# Side-chain swaps in a nanobody against a Penicillium Copia-like protein

The target is the retrotransposon Copia-like N-terminal domain-containing protein from Penicillium.

Target sequence, possibly one domain of the protein: MDSESGHPKLIRTNYHSWRLDAEVQLIGIGALGIVEGTEPVPEIPITTRAAEITTYTQSVKDYRQAREKAIQWIWNHIHSDFHSIVAAVRRDPRDMWLELERRLDAVCPFHYDYNWINDELPEG

Starting nanobody (VHH), numbered sequentially along the chain: EVKLVESGGGLVQPGGSLRLSCAASGSSVRINEMGWYRQTPGKQRDLVADIFIFGVITYGDSVKGRFTISRDNTKNTVYLQMNSLKPEDTAVYYCYGLDTRFYDYWGQGTQVTVSS

Modelled complex:
Amino acid sequence: MDSESGHPKLIRTNYHSWRLDAEVQLIGIGALGIVEGTEPVPEIPITTRAAEITTYTQSVKDYRQAREKAIQWIWNHIHSDFHSIVAAVRRDPRDMWLELERRLDAVCPFHYDYNWINDELPEG
Amino acid sequence: EVKLVESGGGLVQPGGSLRLSCAASGSSVRINEMGWYRQTPGKQRDLVADIFIFGVITYGDSVKGRFTISRDNTKNTVYLQMNSLKPEDTAVYYCYGLDTRFYDYWGQGTQVTVSS
């Protein structure tokens, strides 16, 4: 575990605990709603008065910054074996988050240990 | 599906000028921001200039006063006028776009070389 934040990196066997820790960290940087798809996207104002343009422009910058923080956090907190998984989807934190869930939260119908399935996961 | 096509790069002597163009096509969604980043080998892409849908402009510190960005909304095209070029401006210049869903798009890049 060598992340600068001290949180363990995602590996094949720790998805559940990693996700819980990740949710706490993403709240702390204002990005959980971004990865969960619940953060409202800034809407283009109907009227274009100067104050509305200024507010919208700042909202766009803030939203983009939160997206970048989420992307960088995910990239830096997954083992390098998983970088190809997130690189195969659009560079979008929601898509990256969902792809990790799809690949690592899948469990055998007869076994719910999250580290059991490894057929599509990086071989370590 | 947005495609960004750059043009205008090349070789120029120090003190010279170049004008880059980037046209966005295939957009069914409005483009929030268009602009330019540049990259030298082994380094991260650095912001050169961007221009938002309502005309707010940001320049990187190293190009302020020498480069001018403009946008033609009727053609979905962004321009970068680069004056007083220095060898340090040598890089691959990438057109960048961000749509209103916050999906980003990148051009293939155009080489600018400032050398005597």
């Amino acid at each position: 575990m060598d992340s600068e934040s001290g949180h363990p990196k995602l590996i094949r066997t720790n998805y559940h605990s990693w996700r819980l820790d990740a949710e706490v960290q993403l709240i702390g940087i204002g990005a959980l709603g971004i990865v969960e798809g619940t953060e409202p996207v800034p809407e283009i104002p109907i009227t274009t008065r100067a104050a509305e343009i200024t507010t919208y422009t700042q909202s766009v910058k803030d939203y983009r910054q939160a997206r970048e923080k989420a992307i960088q956090w995910i990239w830096n907190h997954i083992h390098s074996d998983f970088h190809s998984i997130v690189a195969a989807v659009r560079r979008d934190p929601r898509d990256m988050w969902l792809e990790l869930e799809r690949r690592l939260d899948a469990v055998c119908p007869f076994h719910y240990d999250y580290n059991w399935i490894n057929d599509e996961l990086p071989e370590g | 599906e947005v495609k960004l096509v750059e043009s205008g790069g090349g070789l120029v002597q120090p003190g010279g000028s170049l004008r880059l163009s980037c046209a966005a096509s295939g957009s069914s969604v409005r483009i929030n921001e268009m602009g330019w980043y540049r990259q030298t080998p082994g380094k991260q892409r650095d912001l050169v200039a961007d221009i938002f849908i309502f005309g707010v402009i940001t320049y990187g510190d190293s190009v302020k006063g020498r480069f001018t960005i403009s946008r033609d909304n009727t053609k979905n095209t962004v321009y970068l006028q680069m004056n007083s070029l220095k060898p340090e401006d040598t890089a691959v210049y990438y057109c960048y776009g961000l749509d209103t869903r916050f999906y980003d798009y990148w051009g293939q890049g155009t080489q600018v070389t400032v050398s005597s």

Every structure and every effect on binding described here is a computational prediction, not a measurement.

## Trial 1: E33S and F102Y

In the starting binder, Glu33 of CDR1 forms a salt bridge with target Arg64. Phe102 of CDR3 lies against target Val41, Pro42, Val60, Tyr63, Arg64 and Arg67, with a backbone hydrogen bond to Arg67.

The two swaps are predicted to stabilize the complex, and this variant becomes the working design. Ser33 makes no lasting contact. Tyr102 keeps all its predecessor's partners except Arg64 and adds a hydrogen bond to the backbone of target Pro42. That bond may help, but neither swap can be credited separately.

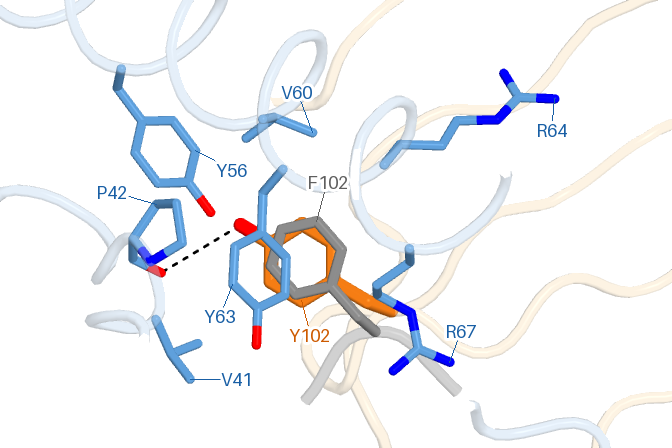
F102Y among target Val41, Pro42, Val60, Tyr63 and Arg67, with the old side chain gray, the new one orange and target residues blue. Throughout, dashed lines are the polar contacts of just the one model drawn; the text goes by what most predictions agree on, which may be fewer bonds.

## Trial 2: I53V

The binder's Ile53, in CDR2, rests on target Tyr56. Shortening it to valine is predicted to destabilize the complex, so isoleucine stays. Val53 only grazes the target ring, which suggests that the extra carbon supplies useful reach.

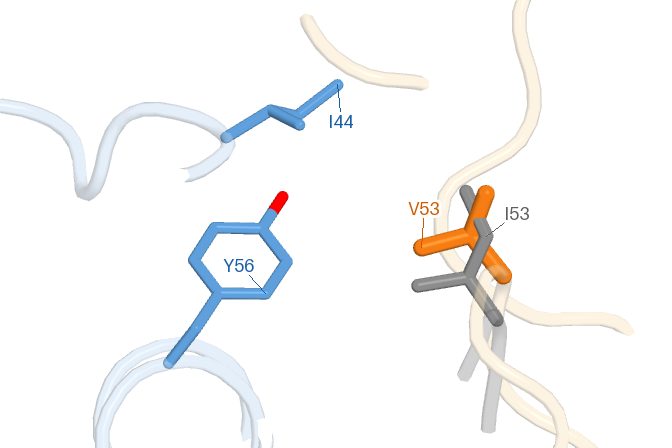
I53V beside target Ile44 and Tyr56.

## Trial 3: F54Y

Phe54 in the binder's CDR2 nestles among target Ile44, Pro45, Thr48, Ile53 and Tyr56. Tyrosine adds a hydroxyl to its ring.

This swap is predicted to destabilize the complex strongly and is dropped. Tyr54 gains a hydrogen bond to the backbone of target Pro45 but loses target Thr48 and Tyr56. In this design, the new bond apparently fails to repay the lost packing.

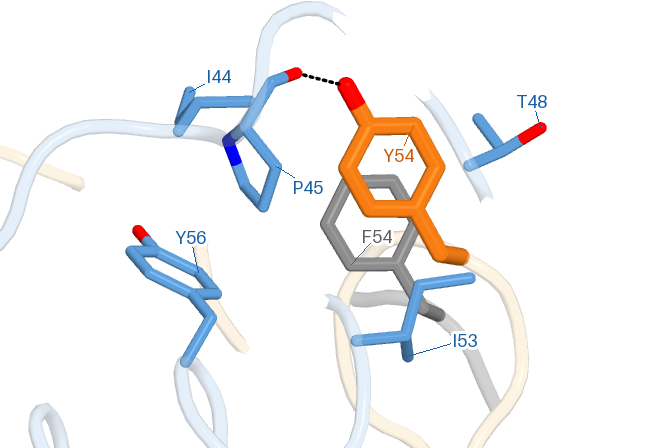
F54Y with target Ile44, Pro45, Thr48, Ile53 and Tyr56.

## Trial 4: F54W

The same Phe54, lying between the target's Ile44 loop and Tyr56 helix, now becomes tryptophan. A large destabilization is predicted, and the working design is unchanged. The variant cannot be placed reliably on the target, so its contacts are unknown. The double ring may be too bulky for this space.

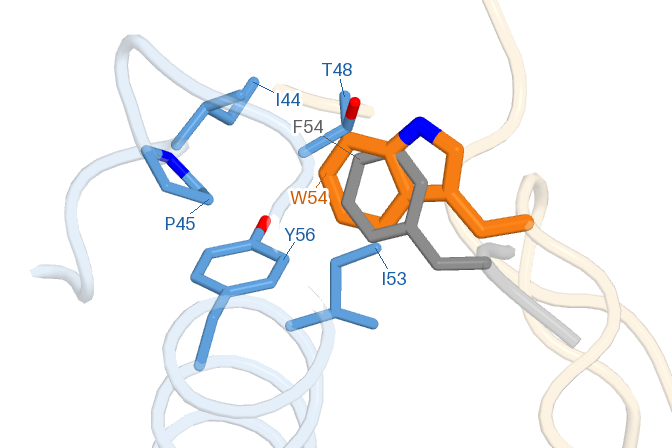
F54W near target Ile44, Pro45, Thr48, Ile53 and Tyr56.

## Trial 5: T100V

Thr100 in the binder's CDR3 only brushes target Ile44. Valine has nearly the same shape, with a methyl in place of the hydroxyl.

The swap is predicted to destabilize the complex greatly, and threonine is retained. No dependable binding geometry emerges, and so light a contact does not explain the loss. One possibility is that the hydroxyl helps shape CDR3.

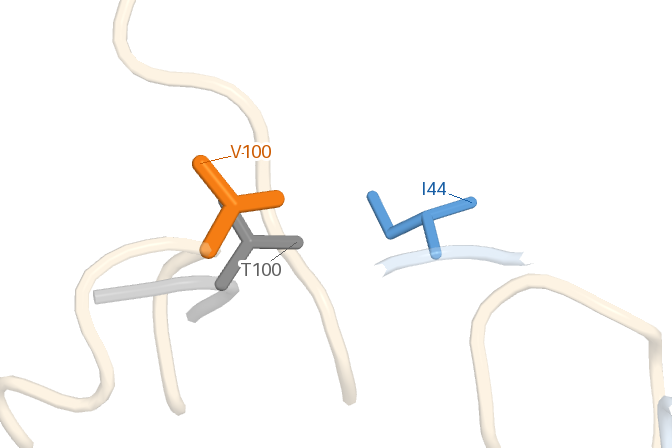
T100V next to target Ile44.

## Trial 6: S28T and Y102V

Ser28 in the binder's CDR1 has no persistent target contact. Binder Tyr102 touches target Val41, Pro42, Val60, Tyr63 and Arg67, and hydrogen-bonds to Pro42 and Arg67.

Together the swaps are predicted to destabilize the complex, and the pair is set aside. Thr28 is likewise unengaged, while Val102 keeps only the Tyr63 contact and the backbone bond to Arg67. Elsewhere, binder Asn32 and Val56 lose target Val60 and Thr57 respectively, binder Thr100 settles against target Ile44, and binder Asp104 moves its salt bridge from target Arg91 to Arg67. Reduced packing is a plausible cost in this setting.

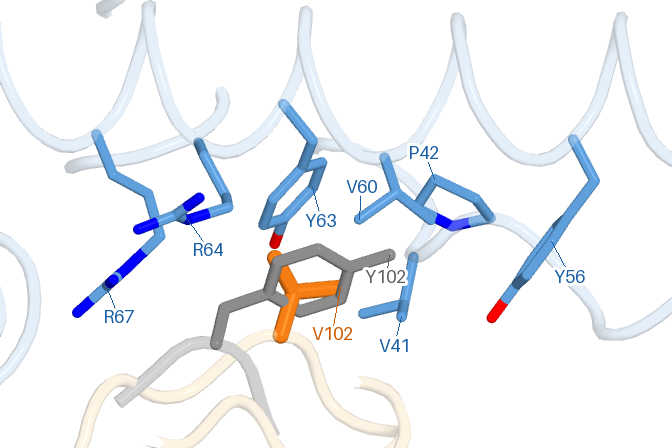
Y102V among target Val41, Pro42, Val60, Tyr63 and Arg67.

## Trial 7: F54Y and Y102V

Two binder rings change at once. Phe54 contacts target Ile44, Pro45, Thr48, Ile53 and Tyr56, while Tyr102 occupies the patch around target Pro42, Val60 and Tyr63.

The combination is predicted to stabilize the complex, so the working design now carries Ser33, Tyr54 and Val102. The binder shifts on the target. Tyr54 lies against target Pro45 and Ile46, and Val102 meets target Pro42, Val60 and Tyr63 while keeping its backbone bond to Arg67. Binder Asn32 and Phe52 both leave target Val60 for Ile44, and Phe52 also trades target Thr57 for target Ile53.

F54Y is unfavorable alone, as is Y102V alongside S28T. Together they seem to permit a different seating of the binder, a reminder that the effects of swaps need not add up.

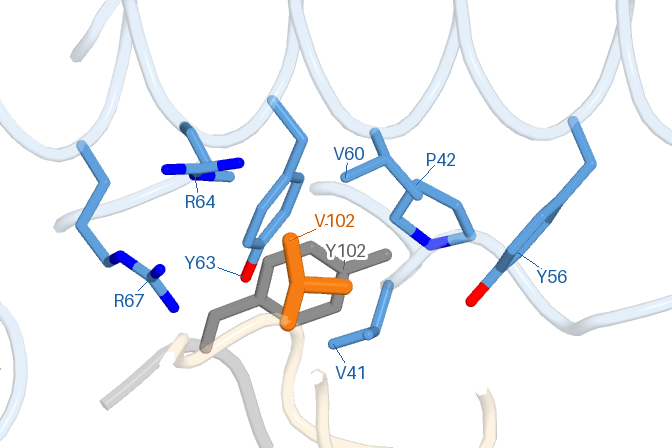
Y102V with target Pro42, Val60, Tyr63, Arg64 and Arg67.

## Trial 8: Y103F and D104Y

In the binder's CDR3, Tyr103 leans on target Arg67 and Arg91 and hydrogen-bonds to the Arg91 backbone. Its neighbor Asp104 now forms a salt bridge with target Arg64.

The prediction is a strongly destabilized complex, and neither swap is kept. The variant's placement is uncertain, but phenylalanine lacks the hydroxyl and tyrosine lacks the negative charge. Either loss could matter on this arginine-rich surface.

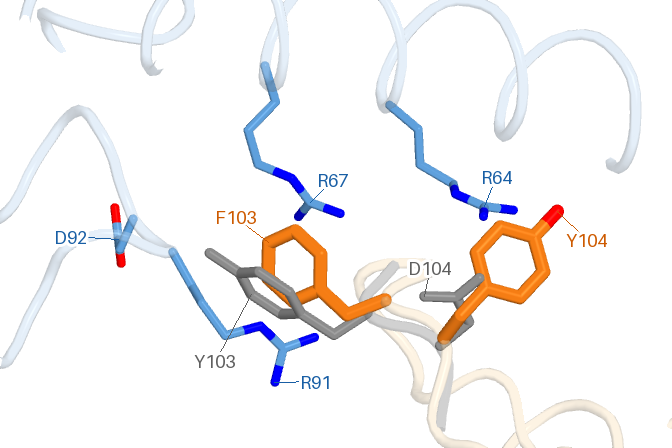
Y103F and D104Y overlaid on the earlier design's pose, with target Arg64, Arg67, Arg91 and Asp92.

## Trial 9: F52W and L98R

Binder Phe52, in CDR2, sits against target Ile44, Ile53 and Tyr56, and binder Leu98, in CDR3, touches target Val60.

These swaps are predicted to destabilize the complex severely and are discarded. No trustworthy arrangement is found. Tryptophan may crowd its site, or arginine may bring a charge against a nonpolar surface, and the trial cannot separate the two.

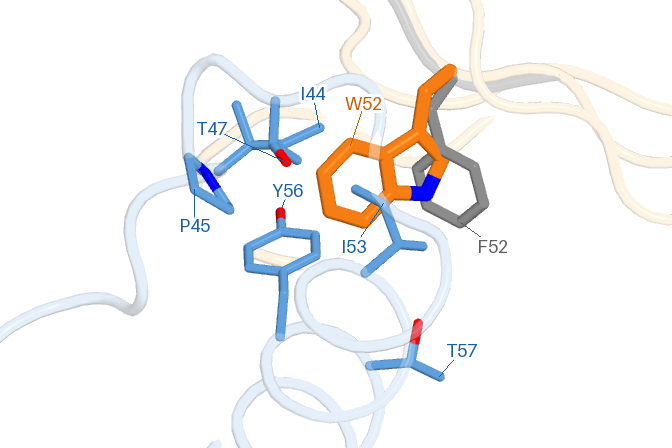
F52W superimposed on the earlier design's pose, near target Ile44, Ile53 and Tyr56.

## Trial 10: V102N

Binder Val102 contacts target Pro42, Val60 and Tyr63. Asparagine offers a polar amide of broadly similar size.

A large destabilization is predicted, so the working design stands. The new contacts cannot be read with confidence. A short amide might be buried here without a partner, whereas the longer Tyr102 of trial 1 can pack its ring and reach the target backbone with its hydroxyl.

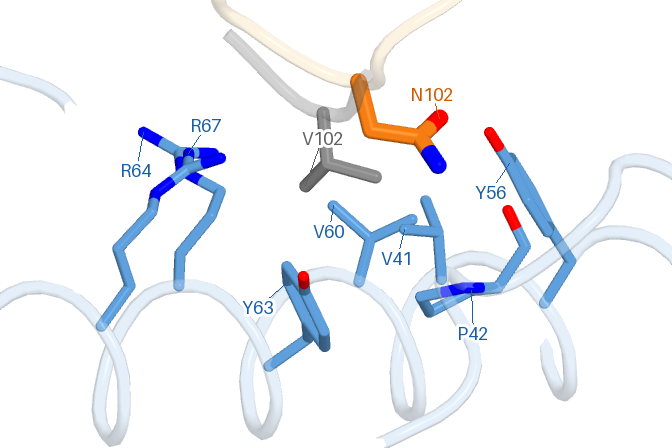
V102N laid onto the earlier design's pose, among target Pro42, Val60, Tyr63 and Arg67.

## Trial 11: T100L and Y103V

Binder Thr100 now skims target Val41 and Pro42, while binder Tyr103 engages target Arg67 and Arg91.

The pair is predicted to destabilize the complex greatly and is not carried forward. How the variant would sit is unresolved. Valine cannot reproduce tyrosine's reach or its side-chain hydrogen bond, and trial 5 suggests that a nonpolar residue at position 100 may be costly too.

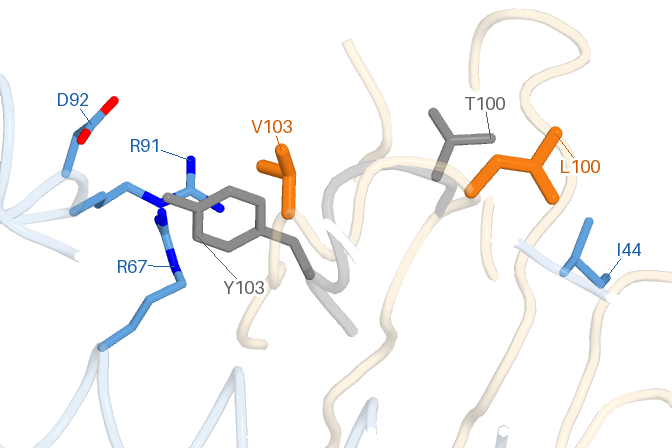
T100L and Y103V with target Ile44, Arg67, Arg91 and Asp92.

## Trial 12: Y103R and D104G

Between them, binder Tyr103 and Asp104 contact three target arginines: Arg64, Arg67 and Arg91. Replacing them with arginine and glycine is predicted to destabilize the complex strongly, and both originals stay.

Arg103 makes only glancing contact with target Arg67, as does Gly104 with Arg67 and Arg91. Binder Asn32 and Phe52 lose target Ile44, although binder Tyr37 gains a hydrogen bond to target Arg64. Adding a positive charge while removing a negative one probably suits this basic patch poorly.

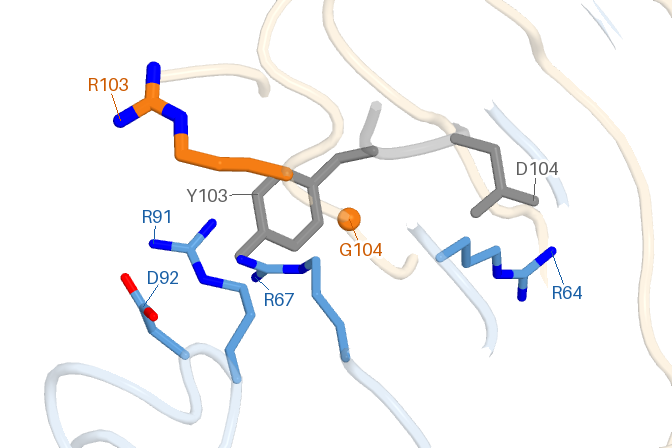
Y103R and D104G beside target Arg64, Arg67, Arg91 and Asp92.

## Trial 13: Y54D and D104K

Binder Tyr54 covers target Pro45 and Ile46, and binder Asp104 pairs with target Arg64.

With both swaps, the complex is predicted to be far less stable, and the variant is dropped. It has no well-defined position on the target. Aspartate is a poor chemical match for a nonpolar loop, and lysine could turn the attraction to Arg64 into repulsion.

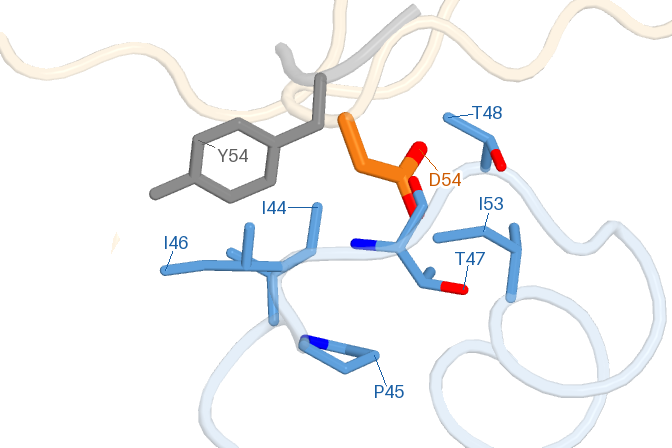
Y54D overlaid on the earlier design's pose, near target Ile44, Pro45, Ile46 and Thr47.

## Trial 14: N32Y and Y54F

Asn32 in the binder's CDR1 touches target Ile44 and hydrogen-bonds to target Tyr56. Binder Tyr54, on target Pro45 and Ile46, returns to phenylalanine.

The swaps are predicted to destabilize the complex sharply, leaving the working design as it is. No reliable contacts can be assigned. The larger residue at position 32 may disrupt a hydrogen bond, and the reversion recreates the pairing of Phe54 with Val102 seen in trial 6.

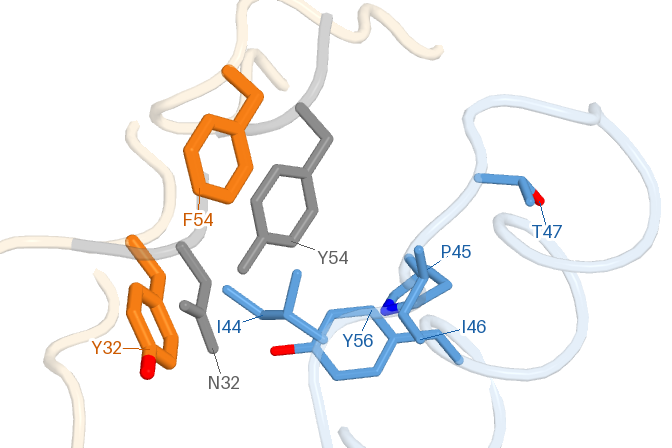
N32Y and Y54F with target Ile44, Pro45, Ile46 and Tyr56.

## Trial 15: V102A

Binder Val102 touches target Pro42, Val60 and Tyr63, and its backbone bonds to target Arg67. Alanine removes two methyl groups.

The swap is predicted to stabilize the complex, and Ala102 joins the working design. It gives up those three packing partners, touches target Arg64 and keeps the backbone bond. The contacts alone do not explain the gain. Perhaps, in the shifted arrangement, a small nonpolar side chain lets CDR3 settle more easily against the target helix.

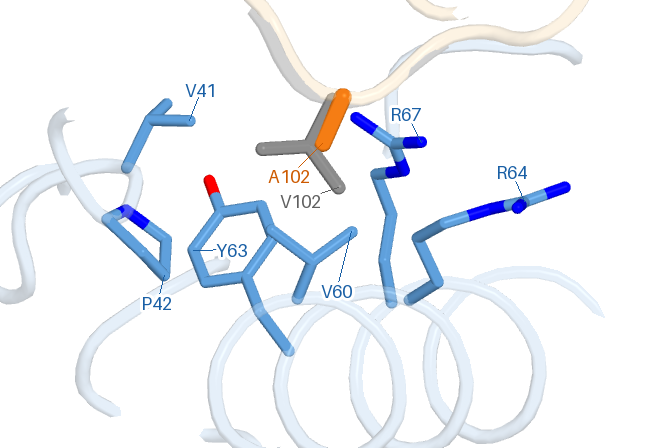
V102A among target Pro42, Val60, Tyr63, Arg64 and Arg67.

## Trial 16: Y54N and R101M

Binder Tyr54 rests on target Pro45 and Ile46, while Arg101 in CDR3 makes a backbone hydrogen bond to target Arg67.

A major destabilization is predicted, and both swaps are rejected. The binding geometry is uncertain. Methionine could in principle keep a backbone bond, which makes the lost ring a reasonable suspect, but a role for the Arg101 side chain cannot be excluded.

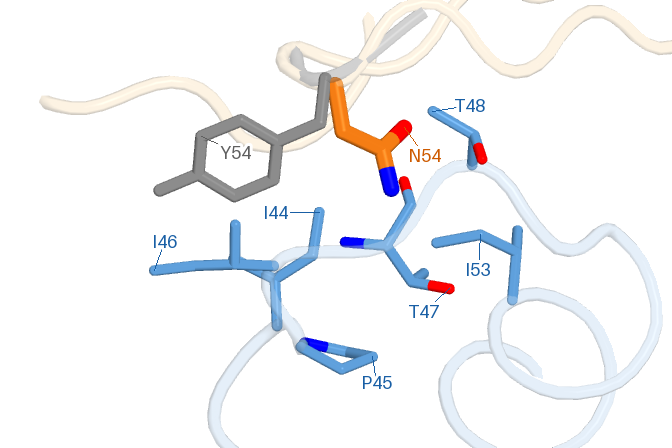
Y54N placed on the earlier design's pose, beside target Ile44, Pro45, Ile46 and Thr47.

## Trial 17: N32Y

Binder Asn32, which contacts target Ile44 and hydrogen-bonds to target Tyr56, now changes alone. Tyrosine here is predicted to destabilize the complex strongly, so asparagine remains.

Tyr32 touches both target residues but lacks the hydrogen bond. Binder Phe52 loses those same two partners, and binder Tyr54 loses target Pro45. The new ring appears to compete with CDR2 for one surface, which could also contribute to the result of trial 14.

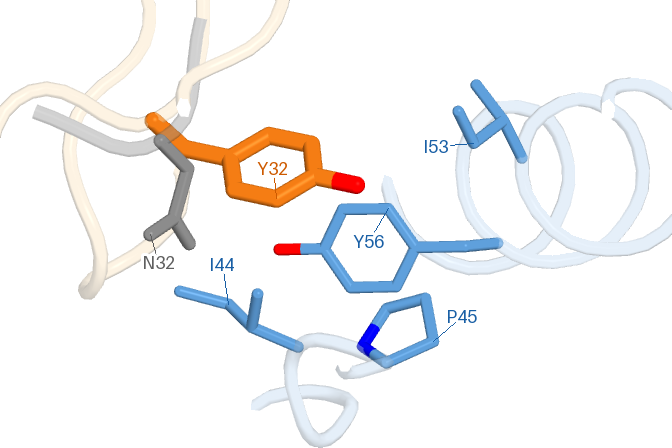
N32Y near target Ile44, Pro45, Ile53 and Tyr56.

## Trial 18: F52N and Y54R

Binder Phe52 contacts target Ile44, Ile53 and Tyr56, and binder Tyr54 contacts target Pro45 and Ile46. Exchanging them for asparagine and arginine is predicted to destabilize the complex greatly, and the rings are kept.

The variant adopts a different orientation, in which neither new residue holds a steady target contact. This fits the idea that the two rings anchor CDR2 on a largely hydrophobic patch.

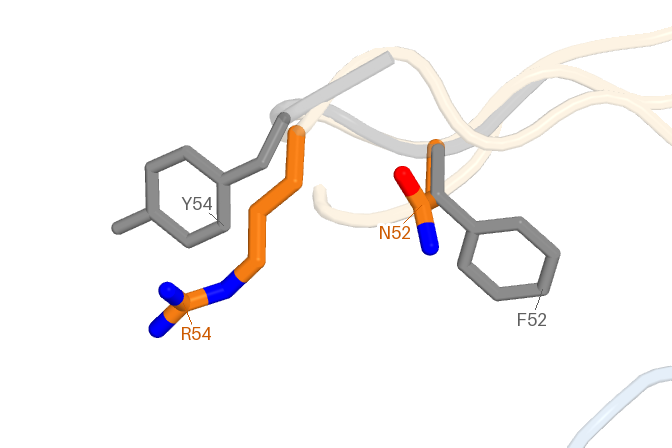
F52N and Y54R, with the old binder laid onto the new pose and no target residue near enough to draw.

## Trial 19: Y54L and Y103Q

Binder Tyr54 lies on target Pro45 and Ile46. Binder Tyr103 lies along target Arg67 and Arg91 and bonds to the latter's backbone.

The complex is predicted to be heavily destabilized, and neither swap is adopted. No convincing placement results. Leucine is hydrophobic and glutamine can form hydrogen bonds, but neither offers a broad aromatic face, which may matter at one or both sites.

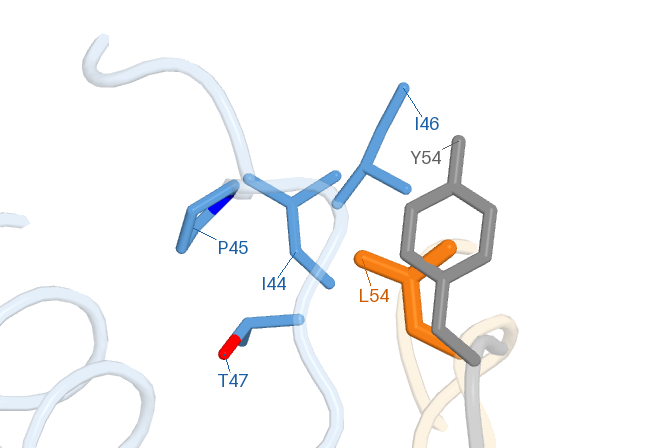
Y54L superimposed on the earlier design's pose, with target Ile44, Pro45, Ile46 and Thr47.

## The final design: E33S, F54Y and F102A

The best design overall is the working design from trial 15, which is predicted to form a far more stable complex than the starting nanobody.

Final sequence: EVKLVESGGGLVQPGGSLRLSCAASGSSVRINSMGWYRQTPGKQRDLVADIFIYGVITYGDSVKGRFTISRDNTKNTVYLQMNSLKPEDTAVYYCYGLDTRAYDYWGQGTQVTVSS

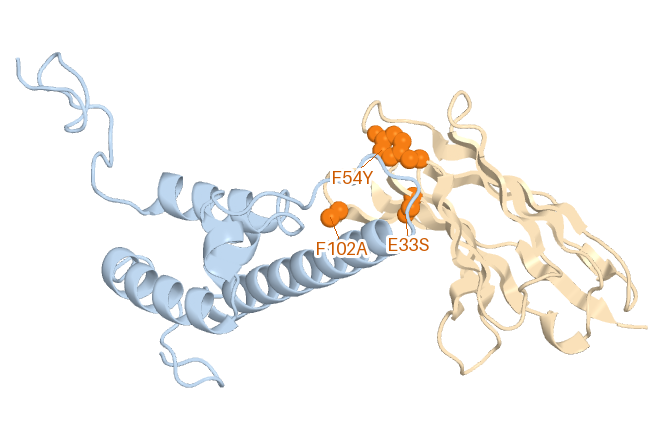
The whole final complex, with the target pale blue, the binder pale orange and side chains that differ from the start as orange spheres.

## What this target wants from a binder

On the target's hydrophobic patch, the predictions favor aromatic and aliphatic side chains in CDR2. Binder Phe52 meets target Ile44, Ile53 and Tyr56, and binder Tyr54 covers target Pro45 and Ile46. Around them, binder Ile53 touches target Ile44, and binder Val56 touches target Thr48, Ala50 and Ile53. From the binder's other loops, the compact Asn32 hydrogen-bonds to target Tyr56, and Leu98 rests on target Val60.

On the arginine-rich patch, they favor backbone hydrogen bonds from binder positions 101 and 102 to target Arg67, a tyrosine at 103 reaching target Arg91, and an aspartate at 104 paired with target Arg64. Binder positions 54 and 102 are best chosen together: with Tyr54, the preferred residue at 102 is small and nonpolar, and alanine leads those tried.

The predictions disfavor tyrosine at binder position 32, valine at 53 or 100, tryptophan at 54 and asparagine at 102, each in the design where it is tested. They also argue against removing the rings at 52, 54 and 103 or the negative charge at 104, although that evidence comes only from paired swaps.